Student: The target is the flagellar biosynthesis protein FlgN from Clostridiaceae: MLLELKHIMEEEYTVLKKLLEALREQNRYLVRREAFNLDKIVKILEERSKNVALLEMKRRKLTKNRPMREIIEEAKDDNLKKIYEDIVEVLQKMQFQKDTNEALIKHGMIFTHQMLRALNPNVEAKTYNSIGRSR

The starting antibody Fv, numbered sequentially along each chain, is: VH: QVQLVQSGAEVKKPGASVKVSCKASGYTFTNEYIHWVRQAPGQGLEWMGYIRPKFDYKSYHQNFKDRVTMTRDTSISTAYMELSRLRSDDTAVYYCARAKPDYFPDNPLDIWGQGTTVTVSS VL: DIVMSQSPSSLSASVGDRVTITCKSSQSVLNLLTMLNYLAWYQQKPGKSPKLLIYYADTRASGVPDRFSGSGSGTDFTLTISSLQPEDFATYYCQQSVSGYTFGQGTKLEIK

Predicted structure:
């Protein structure tokens, strides 16, 4: 079990880093208001989020939904603990980037809606979100 | 044993500030988010915000963001919530709570402090 | 903010009864990274702090008796107590954490 768990978590860490990179790209496109690239990055975010979810389902099945803290404490395995801590760190960075991007999306939605109403009062604007959700 | 212990009750006048402390023990304080939730007499629970002690990162609910300051002192494993420009409708029990340890964020609140009663009256 | 609406606001029941409390969110509480519903249930007795009962819609917290169960997905959720005990008379709150943290208004469960 521990070797398979380490492999799943290493793969999850890799995909999480790629997802963080996509959130940082989304931030750049939001700041620059690059509408075409915003459409493209949303699809990348969705694909990478799906990959994370699949790995999470595998991890939860392997661990029978036990809390990871209990498994880390019982295993007393420094490599497993290190992988766990690395994942926690990247997830915290993702939380910050997601919150930042959602704030920008909210401001962009408000601005776009107001501009479209001024030009054509019957048109409604759509928004983007940081992980495929609108706020 | 994991616990959060809060400072004692406070009585304040309108316009004053209050600073509530929340001391953690039984786990590594810097690893987990601390949330603040209040409950007015006879009312439900109202989320105020959180702090991530490791990086001093904060997120406040928009209803409080211009009056609340959440801080921490990692050397004594203590989080603080300060609410300024108090009004009578700020009379409530103020709780600190720890987000359940797991590596995905946005976790439920698994350990709660005992609560700090703040009464705001003229 | 995602609005959380509980039903009923209060409920009277006897020891041994099966009780169902519902919670409806104004938006989905599904987390797209985990595919879990970020919906929690808390119990609060008068003068006491809330206690976590259920998270991820259907997972019991450590030490919570088997008579407590959660179900639902998306926007519609249910807390069930299969056979009420004297210690179960309390106020129950649902809570979402997919977008900020918001609580339902509470359901007070009283002895009949």
């Amino acid at each position: 079990m521990l070797l398979e768990l380490k492999h799943i978590m290493e793969e999850e860490y890799t995909v999480l880093k790629k997802l963080l990179e996509a959130l940082r790209e989304q931030n750049r496109y939001l700041v620059r208001r690059e509408a075409f690239n915003l459409d493209k990055i949303v699809k990348i975010l969705e694909e990478r989020s799906k990959n994370v979810a699949l790995l999470e389902m595998k991890r939860r099945k392997l661990t029978k939904n036990r809390p990871m803290r209990e498994i880390i404490e019982e295993a007393k395995d420094d490599n497993l603990k290190k992988i766990y801590e690395d994942i926690v760190e990247v997830l915290q960075k993702m939380q910050f980037q997601k919150d930042t991007n959602e704030a920008l999306i909210k401001h962009g939605m408000i601005f776009t809606h107001q501009m479209l109403r001024a030009l054509n009062p019957n048109v409604e604007a759509k928004t983007y979100n940081s992980i495929g959700r609108s706020r | 044993q994991v616990q959060l212990v809060q400072s004692g009750a406070e009585v304040k006048k309108p316009g004053a500030s209050v600073k509530v402390s929340c001391k953690a023990s039984g786990y590594t304080f810097t690893n987990e988010y601390i949330h603040w939730v209040r409950q007015a007499p006879g009312q439900g629970l109202e989320w105020m915000g959180y702090i991530r002690p490791k990086f001093d990162y904060k997120s406040y609910h928009q209803n409080f963001k211009d009056r609340v300051t959440m801080t921490r002192d990692t050397s004594i494993s203590t989080a603080y919530m300060e609410l300024s420009r108090l009004r009578s409708d700020d009379t409530a029990v103020y709780y600190c709570a720890r987000a359940k340890p797991d590596y995905f964020p946005d976790n439920p609140l698994d350990i709660w402090g005992q609560g700090t009663t703040v009464t705001v009256s003229s | 903010d995602i609005v959380m609406s509980q039903s009923p606001s209060s409920l009277s029941a006897s020891v041994g009864d099966r009780v169902t409390i519902t919670c409806k969110s104004s938006q989905s509480v599904l987390n797209l990274l985990t595919m879990l519903n970020y919906l929690a249930w808390y119990q609060q007795k008068p003068g006491k702090s809330p206690k976590l009962l259920i998270y991820y819609a259907d997972t019991r917290a450590s030490g919570v008796p088997d008579r407590f169960s959660g179900s639902g997905s998306g926007t519609d959720f249910t807390l069930t107590i299969s056979s009420l005990q004297p210690e179960d008379f309390a106020t129950y709150y649902c809570q979402q954490s997919v977008s900020g943290y918001t609580f339902g208004q509470g359901t007070k469960l009283e002895i009949k």

Tutor: All structures and outcomes here are computed predictions, with no experiment to confirm them.

Student: What happens in the first trial, heavy-chain phenylalanine 104 to leucine?

Tutor: It ranks worse than the start. Phe104 rests against the target's Val52, Glu56 and Leu91. The variant has no reliable pose, but the smaller leucine may fill that space less well.

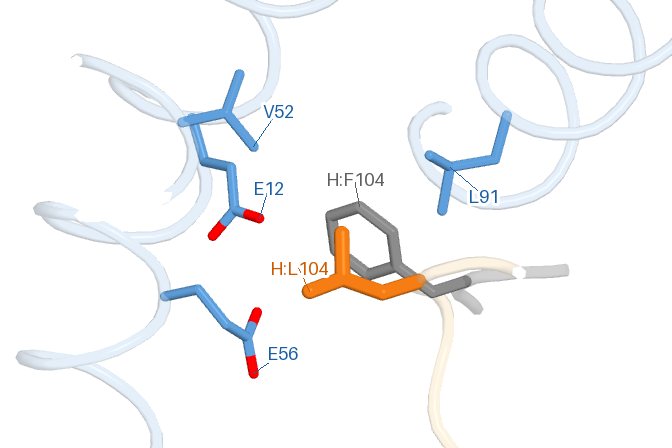
Heavy-chain phenylalanine 104 (gray) to leucine (orange), with target Val52, Glu56 and Leu91 in blue. In every panel, a dashed line is a polar contact in that particular model; the text goes by what most predictions agree on, which may be fewer bonds.

Student: And heavy-chain tyrosine 103 to lysine?

Tutor: That is predicted to bind far more weakly. Tyr103 nestles among target Arg59, Met68, Tyr84 and Ile87. Lysine's placement is uncertain, but a flexible, charged chain probably cannot replace the broad ring.

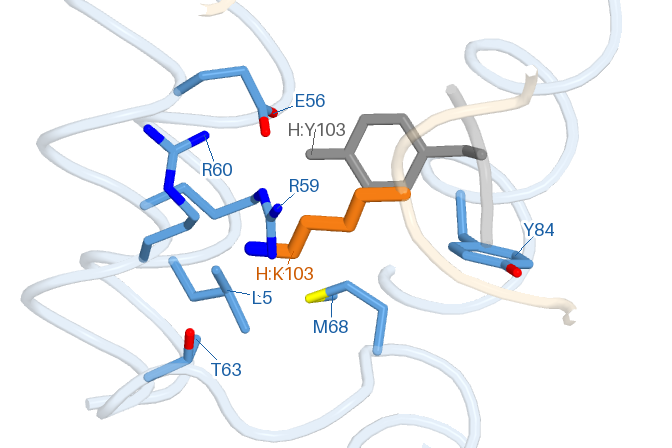
Heavy-chain tyrosine 103 to lysine, overlaid on the earlier pose, with target Arg59, Met68 and Tyr84.

Student: What about heavy-chain phenylalanine 104 to arginine?

Tutor: It ranks worse. Arginine could in principle pair with target Glu56, but no dependable pose emerges. Nonpolar Val52 and Leu91 on the target presumably suit phenylalanine better.

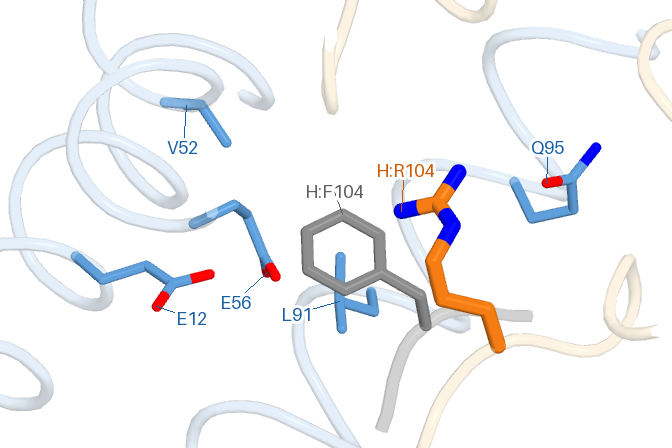
Heavy-chain phenylalanine 104 to arginine, with target Val52, Glu56 and Leu91.

Student: How does heavy-chain tyrosine 103 to glutamate fare?

Tutor: This variant is predicted to bind more weakly. Its contacts are unresolved, though it likely gives up the ring's packing and brings a charge toward the target's nonpolar Met68 and Ile87.

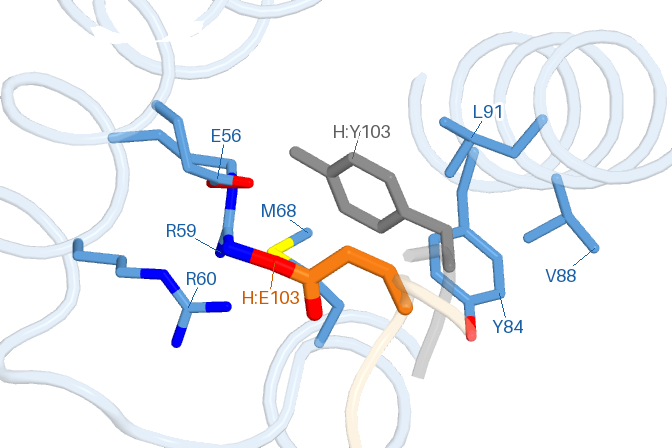
Heavy-chain tyrosine 103 to glutamate, with target Arg59, Met68 and Tyr84.

Student: What of heavy-chain aspartate 106 to serine together with light-chain leucine 33 to phenylalanine?

Tutor: The pair ranks about level with the start, which remains the running best. Serine keeps aspartate's hydrogen bond to target Gln95. Phenylalanine still touches target Leu19 and Ser49, trading Val52 for Met94. New heavy-chain contacts with target Glu89 and Gln92 bring no net gain.

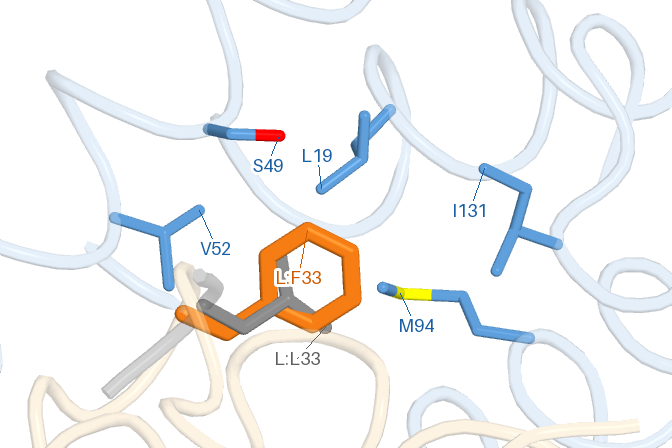
Light-chain leucine 33 to phenylalanine, with target Leu19, Ser49, Val52 and Met94.

Student: And light-chain methionine 35 to phenylalanine?

Tutor: That swap ranks worse. Met35, in CDR-L1, lies against target Ala53. A rigid ring may fit there less easily than flexible methionine, though the variant's pose is too uncertain to tell.

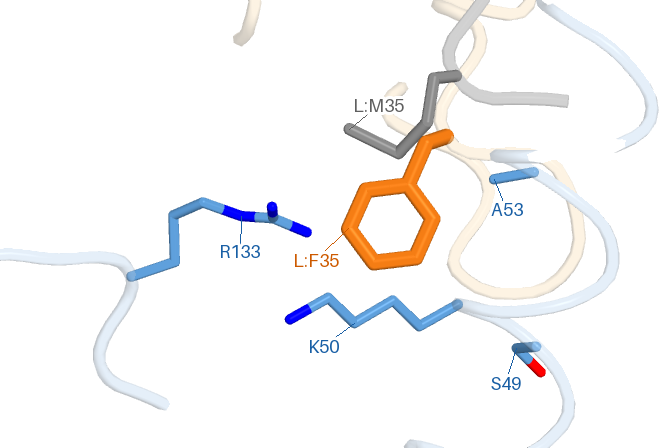
Light-chain methionine 35 to phenylalanine, with target Ser49, Lys50 and Ala53.

Student: What does heavy-chain glutamate 32 to aspartate do?

Tutor: The variant is predicted to bind more tightly and becomes the running best. Glu32, in CDR-H1, has no lasting target contact, whereas Asp32 forms a salt bridge with target Arg69. The shorter side chain apparently positions the same charge better. The pose also shifts: heavy-chain Lys100 meets Arg69 and heavy-chain Asp102 engages target Pro67 and Met68, while heavy-chain Tyr50 loses its hydrogen bond to target Asp99.

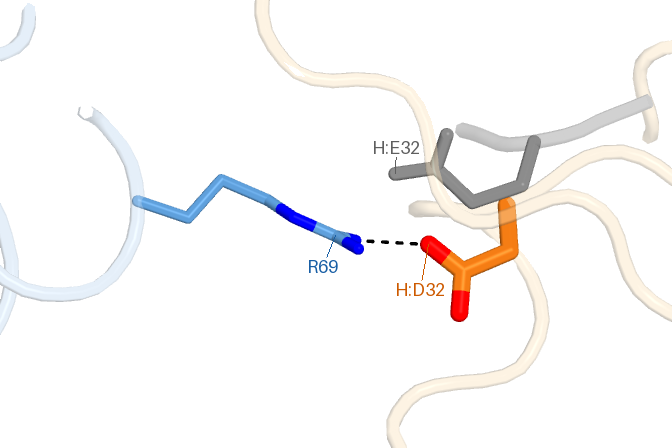
Heavy-chain glutamate 32 to aspartate, with target Arg69.

Student: On that design, what about heavy-chain tyrosine 103 to phenylalanine?

Tutor: It ranks far worse. Only the hydroxyl is removed, yet the antibody can no longer be placed reliably. Tyrosine's target neighbours here include charged Glu56 and Arg59 alongside Met9, Met68 and Leu91, so the site seems to favor a ring with a polar tip.

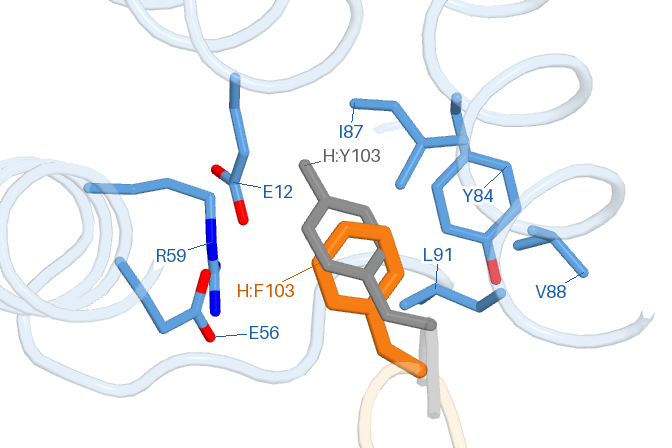
Heavy-chain tyrosine 103 to phenylalanine, with target Glu12, Glu56, Arg59 and Tyr84.

Student: And light-chain leucine 36 to methionine?

Tutor: That is predicted to bind far more weakly. Leu36 leans on target Arg60, and its branched shape may suit arginine's hydrocarbon stem. Without a trustworthy variant pose, the size of the drop is unexplained.

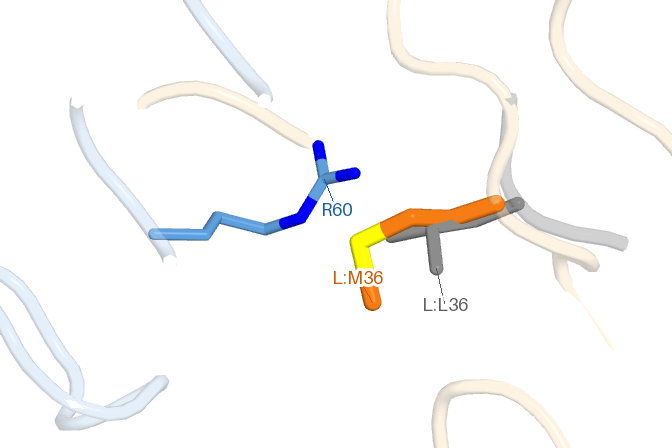
Light-chain leucine 36 to methionine, with target Arg60.

Student: How about heavy-chain phenylalanine 55 to serine?

Tutor: It ranks worse. Phe55, in CDR-H2, covers target Gln92, while serine makes no persistent contact, probably for lack of reach. The pose moves, and light-chain Leu33 parts from target Leu19.

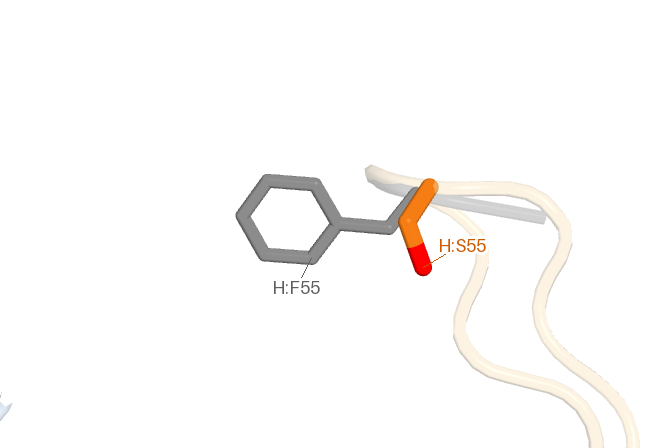
Heavy-chain phenylalanine 55 to serine, with the old binder overlaid on the new pose and no target residue near enough to draw.

Student: What comes of two heavy-chain swaps, asparagine 31 to glutamate and arginine 52 to asparagine?

Tutor: Together they rank better, and both join the running best. Arg52 only grazes target Val88 and Gln92, whereas Asn52 hydrogen-bonds to Gln92. Position 31 brushes target Arg69 before and after, though glutamate's charge may complement it. In the shifted pose, heavy-chain Tyr33 meets Gln92, heavy-chain Phe55 reaches target Glu89, and heavy-chain Tyr50 regains its bond to target Asp99. Neither swap can be credited alone.

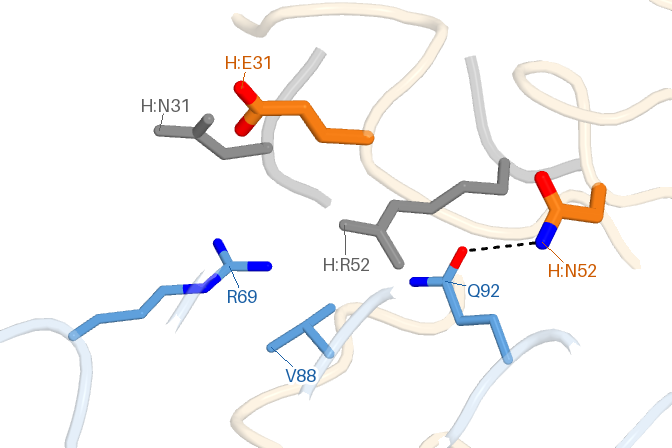
Heavy-chain asparagine 31 to glutamate and arginine 52 to asparagine, with target Arg69, Val88 and Gln92.

Student: And heavy-chain proline 101 to glutamine?

Tutor: This design is predicted to bind far more tightly, making it the running best. The CDR-H3 residue keeps its backbone hydrogen bond to target Arg69, and now also lies against target Gln92 and hydrogen-bonds to it. Glutamine's amide offers bonding that proline's ring cannot, which plausibly explains the gain. Heavy-chain Tyr57 also reaches Gln92, although heavy-chain Asn52 loses its bond there and heavy-chain Pro105 leaves target Leu91.

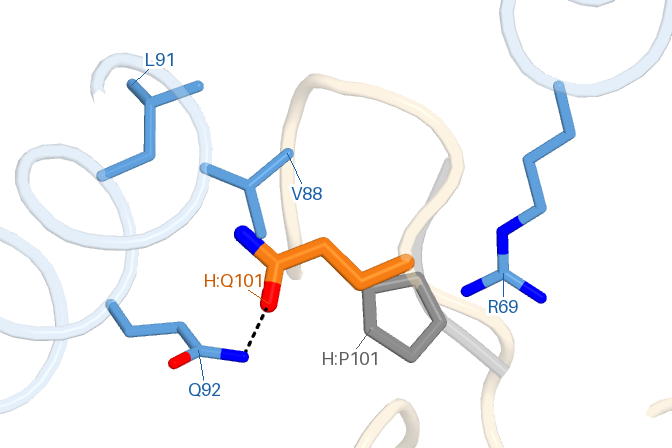
Heavy-chain proline 101 to glutamine, with target Arg69 and Gln92.

Student: What about heavy-chain aspartate 32 to tryptophan?

Tutor: It ranks far worse. The salt bridge to target Arg69 disappears, and the bulky, neutral ring finds no stable partner. Other contacts come and go, apparently without making up for the lost charge pair.

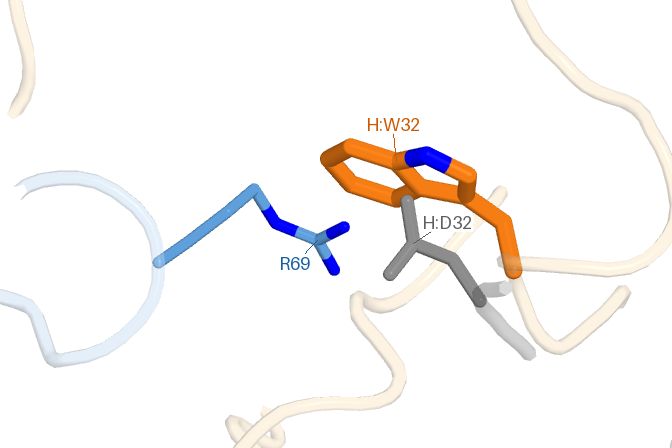
Heavy-chain aspartate 32 to tryptophan, with target Arg69.

Student: And heavy-chain aspartate 102 to valine?

Tutor: With valine, the design is predicted to bind more weakly. Asp102 sits against target Pro67 and Met68 and hydrogen-bonds to the backbone of Met68 and Arg69. Valine's side chain cannot form such bonds and only skims target Tyr84. Those losses seem to outweigh extra packing by heavy-chain Phe104 and Pro105.

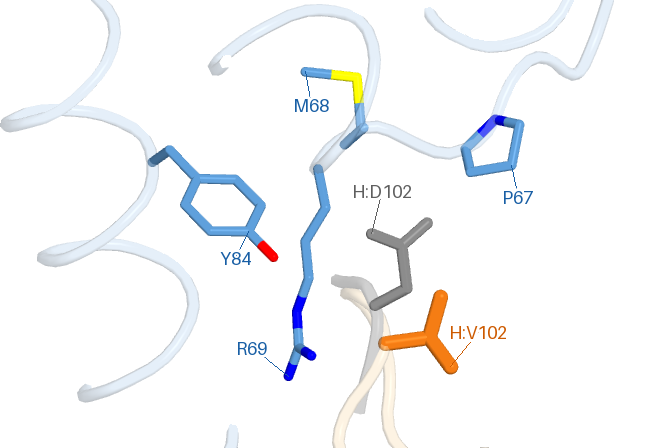
Heavy-chain aspartate 102 to valine, with target Pro67, Met68, Arg69 and Tyr84.

Student: Which design is best overall?

Tutor: The one carrying heavy-chain Glu31, Asp32, Asn52 and Gln101, which ranks far better than the start and has a confidently predicted interface: VH: QVQLVQSGAEVKKPGASVKVSCKASGYTFTEDYIHWVRQAPGQGLEWMGYINPKFDYKSYHQNFKDRVTMTRDTSISTAYMELSRLRSDDTAVYYCARAKQDYFPDNPLDIWGQGTTVTVSS VL: DIVMSQSPSSLSASVGDRVTITCKSSQSVLNLLTMLNYLAWYQQKPGKSPKLLIYYADTRASGVPDRFSGSGSGTDFTLTISSLQPEDFATYYCQQSVSGYTFGQGTKLEIK

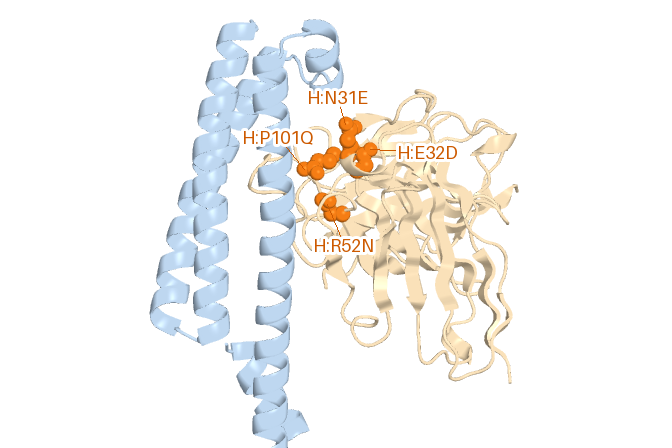
The whole final complex, with the target pale blue, the binder pale orange and side chains that differ from the start as orange spheres.

Student: So what does this target want from a binder?

Tutor: The predictions favor an aromatic core in CDR-H3: heavy-chain Tyr103, whose hydroxyl likely supplies the best design's hydrogen bond to target Glu12, and heavy-chain Phe104 against target Glu56 and Leu91.

Around that core, they favor polar heavy-chain partners: acids at 31 and 32, both ending in salt bridges with target Arg69, glutamine at 101 for target Gln92, and aspartate at 102 for the target's backbone. Heavy-chain Phe55 and light-chain Met35 and Leu36 supply nonpolar packing worth keeping.

They disfavor charges in place of the core rings, and nonpolar replacements for heavy-chain Asp32 or Asp102. Even conservative swaps deserve caution: the predictions prefer aspartate to glutamate at heavy-chain 32, tyrosine to phenylalanine at heavy-chain 103, and leucine to methionine at light-chain 36.